Side-chain choices in a minibinder for lumazine synthase

A phenylalanine just short of the C-terminus marks one end of a largely helical site on 6,7-dimethyl-8-ribityllumazine synthase from Erythrobacter litoralis, an enzyme of riboflavin biosynthesis. A helical minibinder of 67 residues is modelled against this site. Every structure and outcome here is a prediction, and none comes from a binding experiment.

Target sequence: MARFLIVEARFYDHLNDMLVAGARAALEAEGHEAEVLTVPGALEVPGAIAMAAENGEFDGFVAIGVVIRGETYHFEIVAGESARGILALTMDGIAIGNGILTTENEEQALERADPARKDKGGEAAKAAIALLKLQDRFGA

Starting binder: GVTLEDIIDYLENNDDDADFDALVDLVLEYLDGAETEEEQRIAIYTLAFAVYLDAKELAAFLRRYAQ

The predicted pose of the binder on its target:
């Protein structure tokens, strides 16, 4: 039994609810505990994970969010830099499943967020669990 | 055991609705045979990108990385 922190950037309440539900279900199916932390935006997710990881309270993390392409370049910056920040932490040995959706429109995001469809929240939790197993094998 | 080519073939032969649990199992089995830091890094990259990238994007990434 491990303890996970779901760190979410909540702009689309309905979609975030679906992603979080999928992540919780996947974690609980493996007998793990989950707590949820909400941050202002996707760019804040990597930093929040880094700070939470330092205190030793959590074994793994699931990043949740929805970034939908708009009219400006902000989409590429938010999507790219949040993913880059999460990967950097993962390569430092922090078990993180990246479930931040980056889509062209809301319909694509709904398809991916729905636990009965693509269930990207659940998949992110499963990735986090798998990375935690790697950490245990190499870190002790 | 499972090779990197087995993982790539799985990703290329399945659509975006491919069984995610099966992918995770393949990666973990690949690690059971892993002897080098490079093999371990490949497993980490696969899991780190498995949700973010679609299956064909991930397969393409792994082919370039492993060469």

Each mutant is made from, and compared with, the incumbent, meaning the best design so far. All substitutions are in the binder.

Problem. What does Y52I, in helix 3, do to the starting design?

Solution. It brings a large predicted gain and becomes the incumbent. The tyrosine lies against target A83 and T102, whereas isoleucine meets N98 on a target strand. Binder V51 also gains a backbone hydrogen bond to target K120, suggesting that the smaller side chain lets this end of the helix settle more snugly.

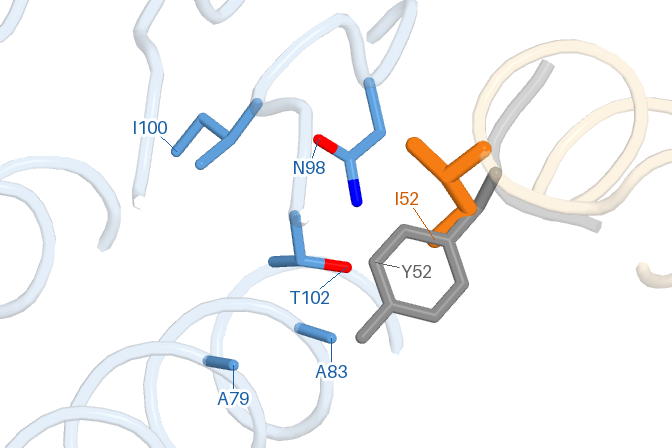
Y52I is shown near target A83, N98 and T102, with the old side chain gray, the new one orange and target residues blue. These views use one predicted model apiece and draw its polar contacts as dashes; only those that persist from model to model count as bonds in the text.

Problem. F20R puts a positive charge in helix 2. How does this mutant fare?

Solution. A large loss is predicted, and the incumbent stays. Phenylalanine rests on target E123 and K126, probably along the hydrocarbon stems of their side chains. Arginine might seem a partner for the glutamate, but the mutant cannot be placed reliably on the target.

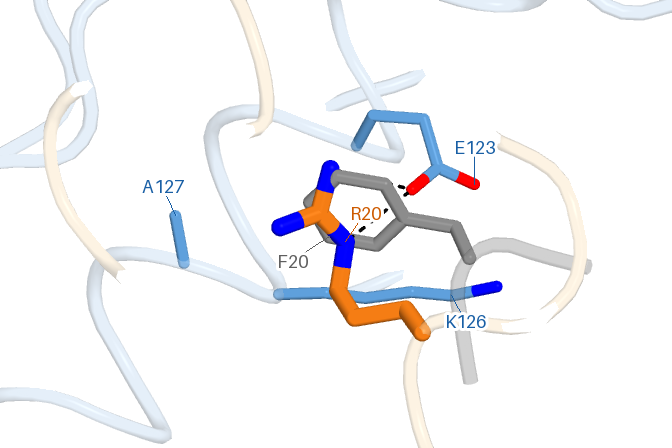
F20R is shown with target E123, K126 and A127.

Problem. What follows from R41V+A48Q, both in helix 3?

Solution. The pair gives a predicted loss and is dropped. Valine keeps the arginine's contact with target M91. Alanine only grazes target L87 and N98, while glutamine hydrogen-bonds to the backbone of target I96, and binder I44 gains target L134. Fitting a larger polar group here may cost more than the bond repays, though neither substitution is tested alone.

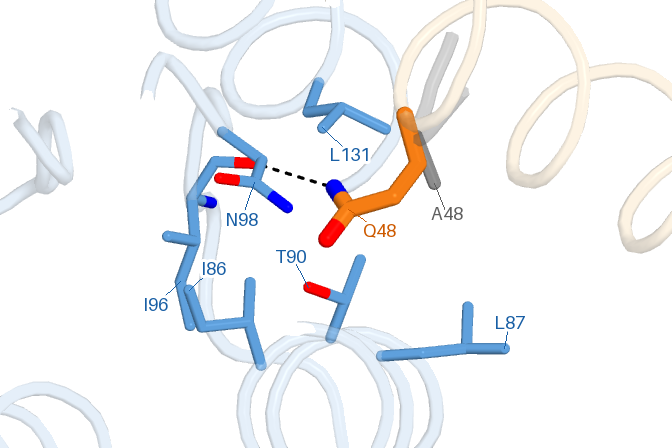
A48Q appears among target residues including L87, I96 and N98.

Problem. How does helix 3 respond to I44M+F49N?

Solution. The prediction is a loss, so neither substitution is kept. Methionine touches target M91 and L131 just as isoleucine does, but asparagine scarcely reaches target L87, on which the phenylalanine rests. Weaker nonpolar packing at position 49 is a plausible cause, although the methionine may contribute.

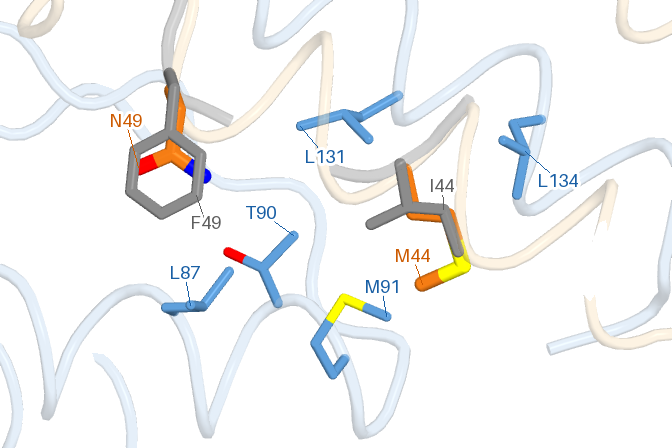
I44M+F49N is shown with target residues including L87, M91 and L131.

Problem. D16E+R41V lengthens a loop acid and shortens a helix 3 side chain. What is the effect?

Solution. Essentially no change is predicted, and the incumbent remains. Either acid only brushes target K118. Valine maintains the contact with target M91, although binder I44 loses its own. The tolerance of R41V here hints that A48Q is the costly member of the earlier pair.

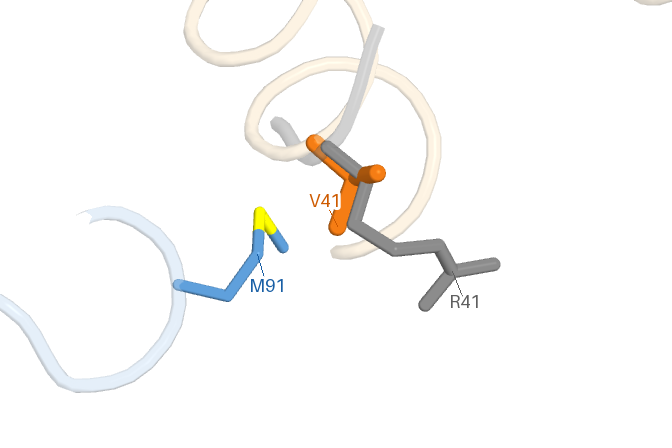
R41V is shown beside target M91.

Problem. What happens when D16N removes the charge from that loop position?

Solution. The mutant comes out about level in the prediction and is not adopted. Asparagine, like aspartate, makes only glancing contact with target K118, which fits a peripheral position whose charge matters little.

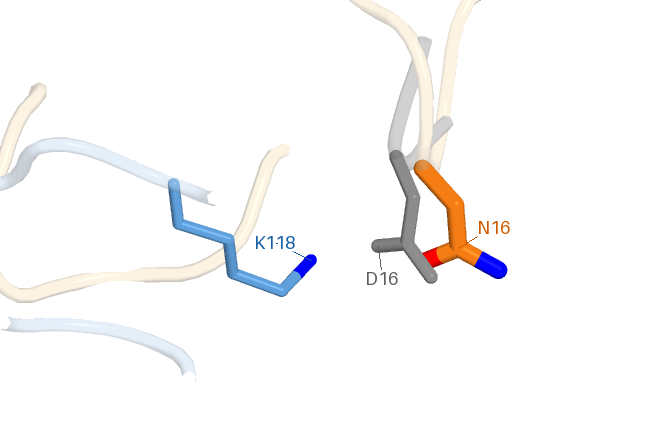
D16N is shown beside target K118.

Problem. How does F20N+L31I, in helix 2, compare with the incumbent?

Solution. It is set aside with a predicted loss. Asparagine keeps the ring's contact with target E123 but not with K126, and binder V51 loses its backbone hydrogen bond to target K120. Isoleucine preserves the leucine's packing against target L134 and F138 and adds a backbone hydrogen bond to target R137. Given F20R, the missing ring is the likelier cause.

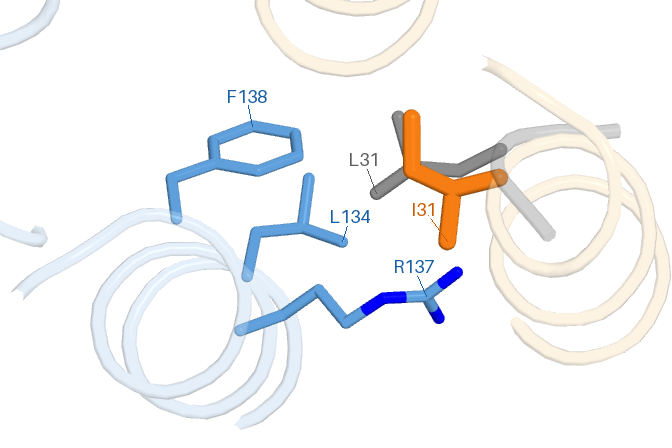
L31I is drawn with target L134, R137 and F138.

Problem. E38H+A55Y places rings in helices 3 and 4. What results?

Solution. A predicted gain makes this mutant the incumbent. Neither position touches the target steadily, before or after. Elsewhere, binder D17 gains a salt bridge with target K118, and binder I44 reaches target L134. The effect may be indirect, and the contacts do not show which substitution matters.

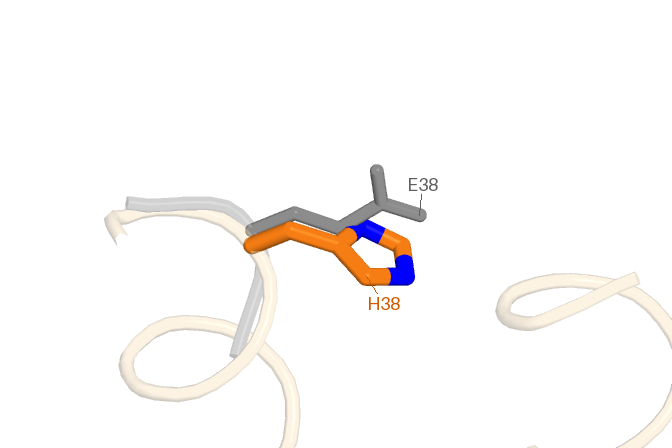
E38H is shown with no target residue close enough to draw.

Problem. What does a negative charge in helix 2, introduced by F20D, do?

Solution. It causes a large predicted loss, so F20 stays. The ring's packing against target E123 and K126 gives way to a model with no dependable binding arrangement. Since either charge fares badly here, this patch seems to call for nonpolar surface despite its charged residues.

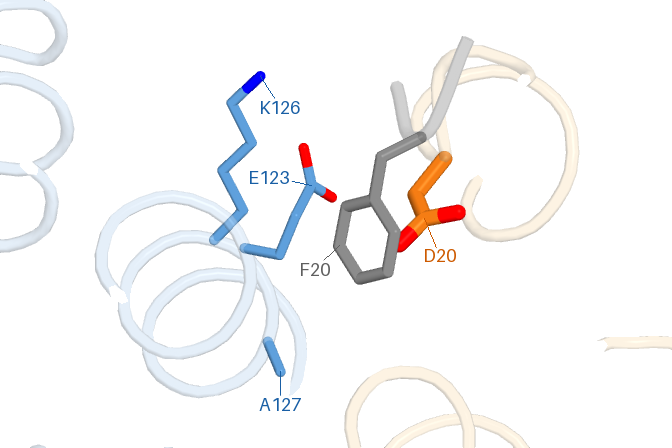
F20D is shown with target E123, K126 and A127.

Problem. L47V shortens a helix 3 side chain by one carbon. How does the design respond?

Solution. The predicted loss is large, and leucine is retained. Both residues contact target A130 and L131, valine adds target A127, and binder I44 gains target F138, so the contacts do not explain the result. Valine's shorter reach or lower preference for helices may play a part.

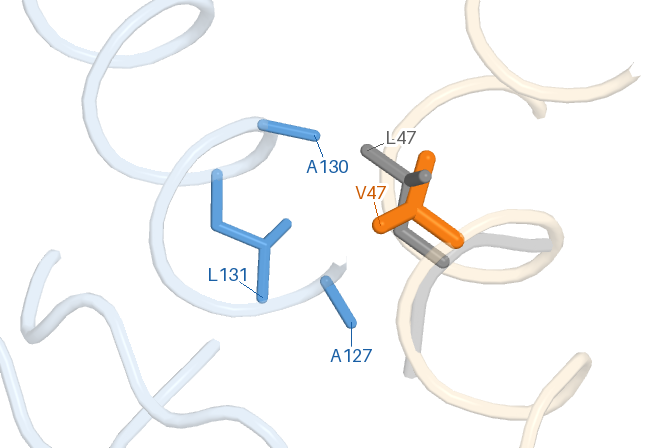
L47V is drawn with target A127, A130 and L131.

Problem. What comes of exchanging an aromatic side chain for an aliphatic one with F49I, in helix 3?

Solution. A large predicted loss leaves the incumbent in place. Phenylalanine lies against target L87, while isoleucine finds no lasting contact. Target L134 also passes from binder I44 to binder L47. Hydrophobicity alone appears insufficient at position 49, where the ring's reach probably matters.

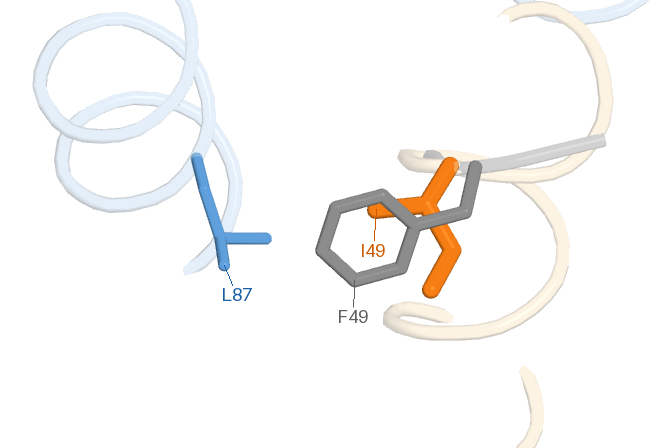
F49I is shown beside target L87.

Problem. How does L47Y, an aromatic substitution in helix 3, turn out?

Solution. It earns a predicted gain and is carried forward. Tyrosine keeps target A130 and L131 and extends to L134, plausibly covering this nonpolar helix face more fully. Binder F20, V24 and E35 gain packing against target A127, A130 and R137, respectively. In exchange, binder L31 and I44 release target L134, and L31 loses its backbone hydrogen bond to target R137.

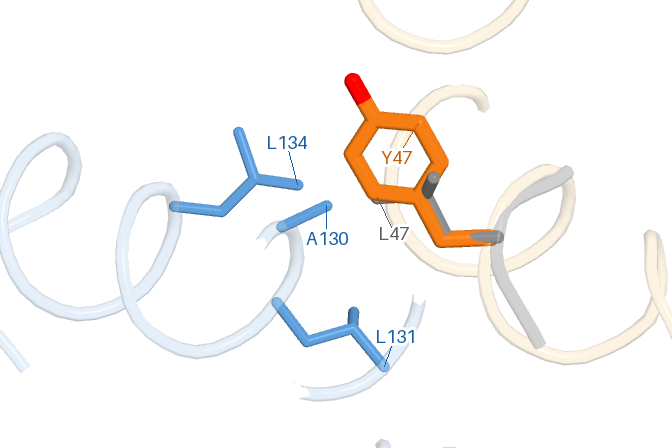
L47Y is drawn with target A130, L131 and L134.

Problem. D54E lengthens an acid in the loop after helix 3. What is the outcome?

Solution. The prediction is about unchanged, and D54 stays. Glutamate forms a salt bridge with target R112, which aspartate hardly reaches. Such a bridge may earn little once the costs of shedding water and ordering flexible side chains are paid.

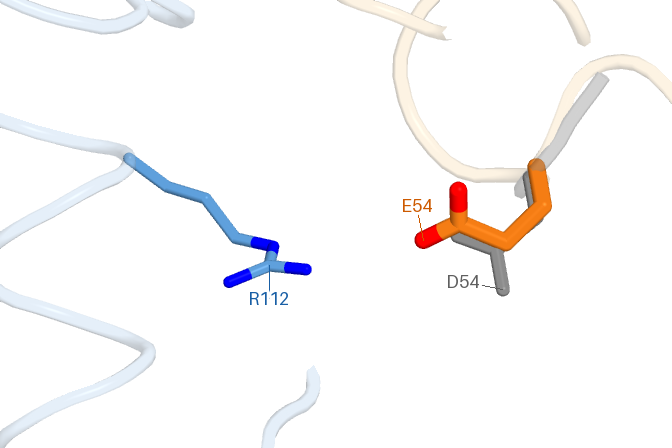
D54E is shown beside target R112.

Problem. What does E35D+Y45R do, altering helix 3 and the loop before it?

Solution. This mutant shows a predicted loss and is discarded. Aspartate keeps the salt bridge to target R137 but gives up the glutamate's packing against R137 and F138. Arginine only skims target L87 and M91, where tyrosine sits closely. Binder L31 regains its backbone hydrogen bond to target R137, but thinner packing at either substituted position could outweigh that.

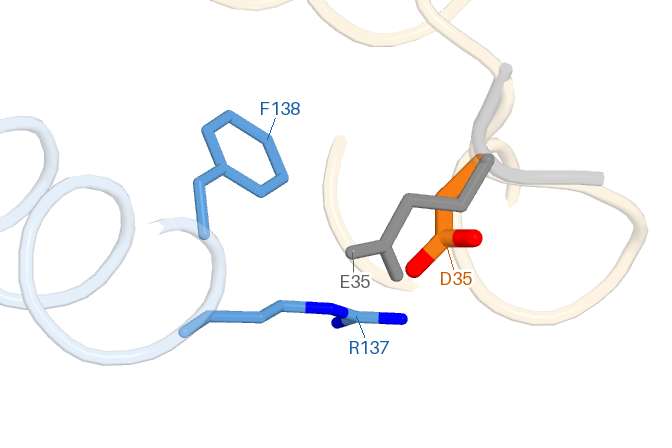
E35D is drawn with target R137 and F138.

Problem. L31A+Y47L trims a helix 2 side chain and returns leucine to helix 3. Where does it rank?

Solution. It takes over as incumbent with a predicted gain. Alanine keeps target F138 but lets go of R137, and L47 retains the tyrosine's contacts with target A130, L131 and L134. Binder L28 now settles against target A130, K133 and L134, while the packing that binder F20, V24 and E35 gained with Y47 disappears. The smaller residues may together make room for L28, so the result does not show that leucine alone beats tyrosine.

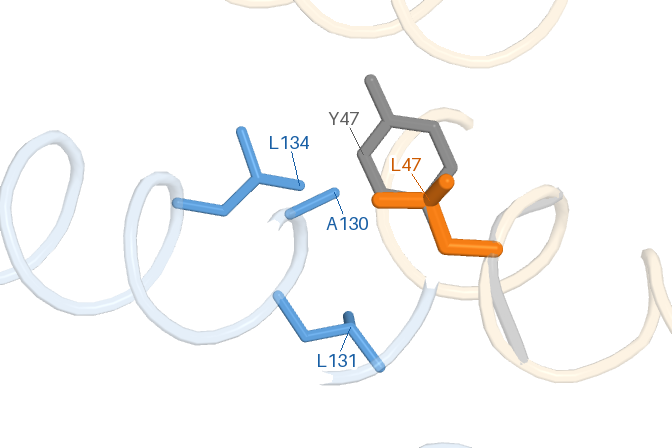
Y47L is drawn with target A130, L131 and L134.

Problem. What happens when L47W puts tryptophan at the same helix 3 position?

Solution. The result is a large predicted loss, and the incumbent stands. Tryptophan keeps target A130 and L131 but trades L134 for A127. Binder D21, L28 and A31 lose packing against target K126, L134 and F138, respectively, as though the bulky ring props helix 2 away.

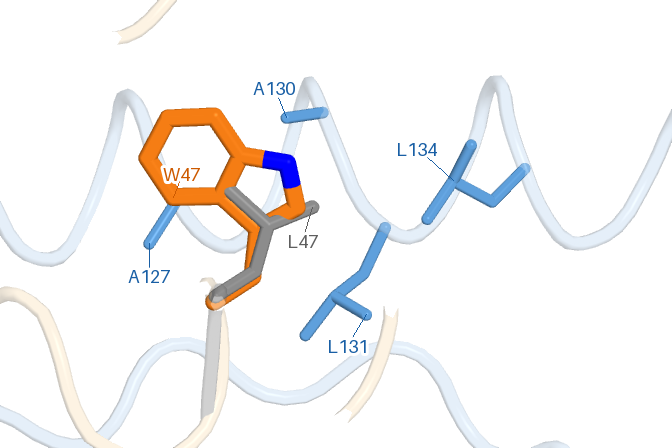
L47W is drawn with target A127, A130, L131 and L134.

The best design overall carries L31A+E38H+Y52I+A55Y. It represents a large predicted gain over the start, and its interface is modelled with confidence.

Final binder: GVTLEDIIDYLENNDDDADFDALVDLVLEYADGAETEHEQRIAIYTLAFAVILDYKELAAFLRRYAQ

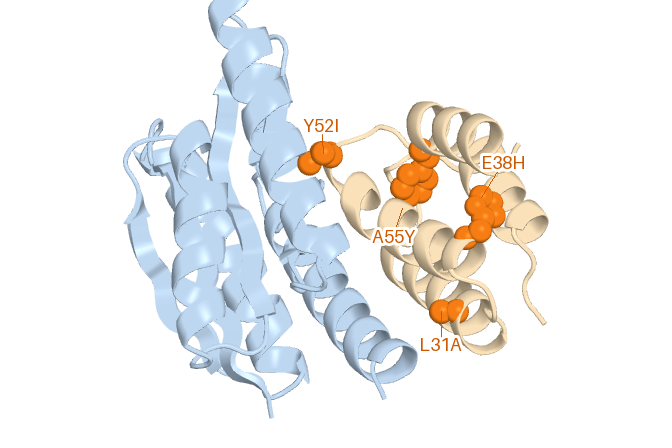
The final complex is shown with the target pale blue, the binder pale orange and the side chains that differ from the start as orange spheres.

The predictions favor a binder that presents closely fitted nonpolar side chains from helices 2 and 3. Phenylalanine is preferred at binder position 20, against target E123 and K126, and at position 49, against target L87. Position 47 suits leucine or tyrosine on target A130, L131 and L134, and position 52 does better with isoleucine, beside target N98, than with tyrosine. Binder I44 and Y45 cover target M91, and a small residue at 31 together with L47 accompanies closer packing by L28, although these positions are varied only in pairs. E38H+A55Y is likewise favored as a pair, without steady contact of its own.

Around this core, binder D17, D21 and D32 form modelled salt bridges with target K118, K126 and R137, but an extra bridge from position 54 brings no clear benefit. The predictions argue against a charge at binder position 20, valine or tryptophan at 47 and isoleucine at 49. With less certainty, they also discourage asparagine at 20 or 49, arginine at 45 and glutamine at 48.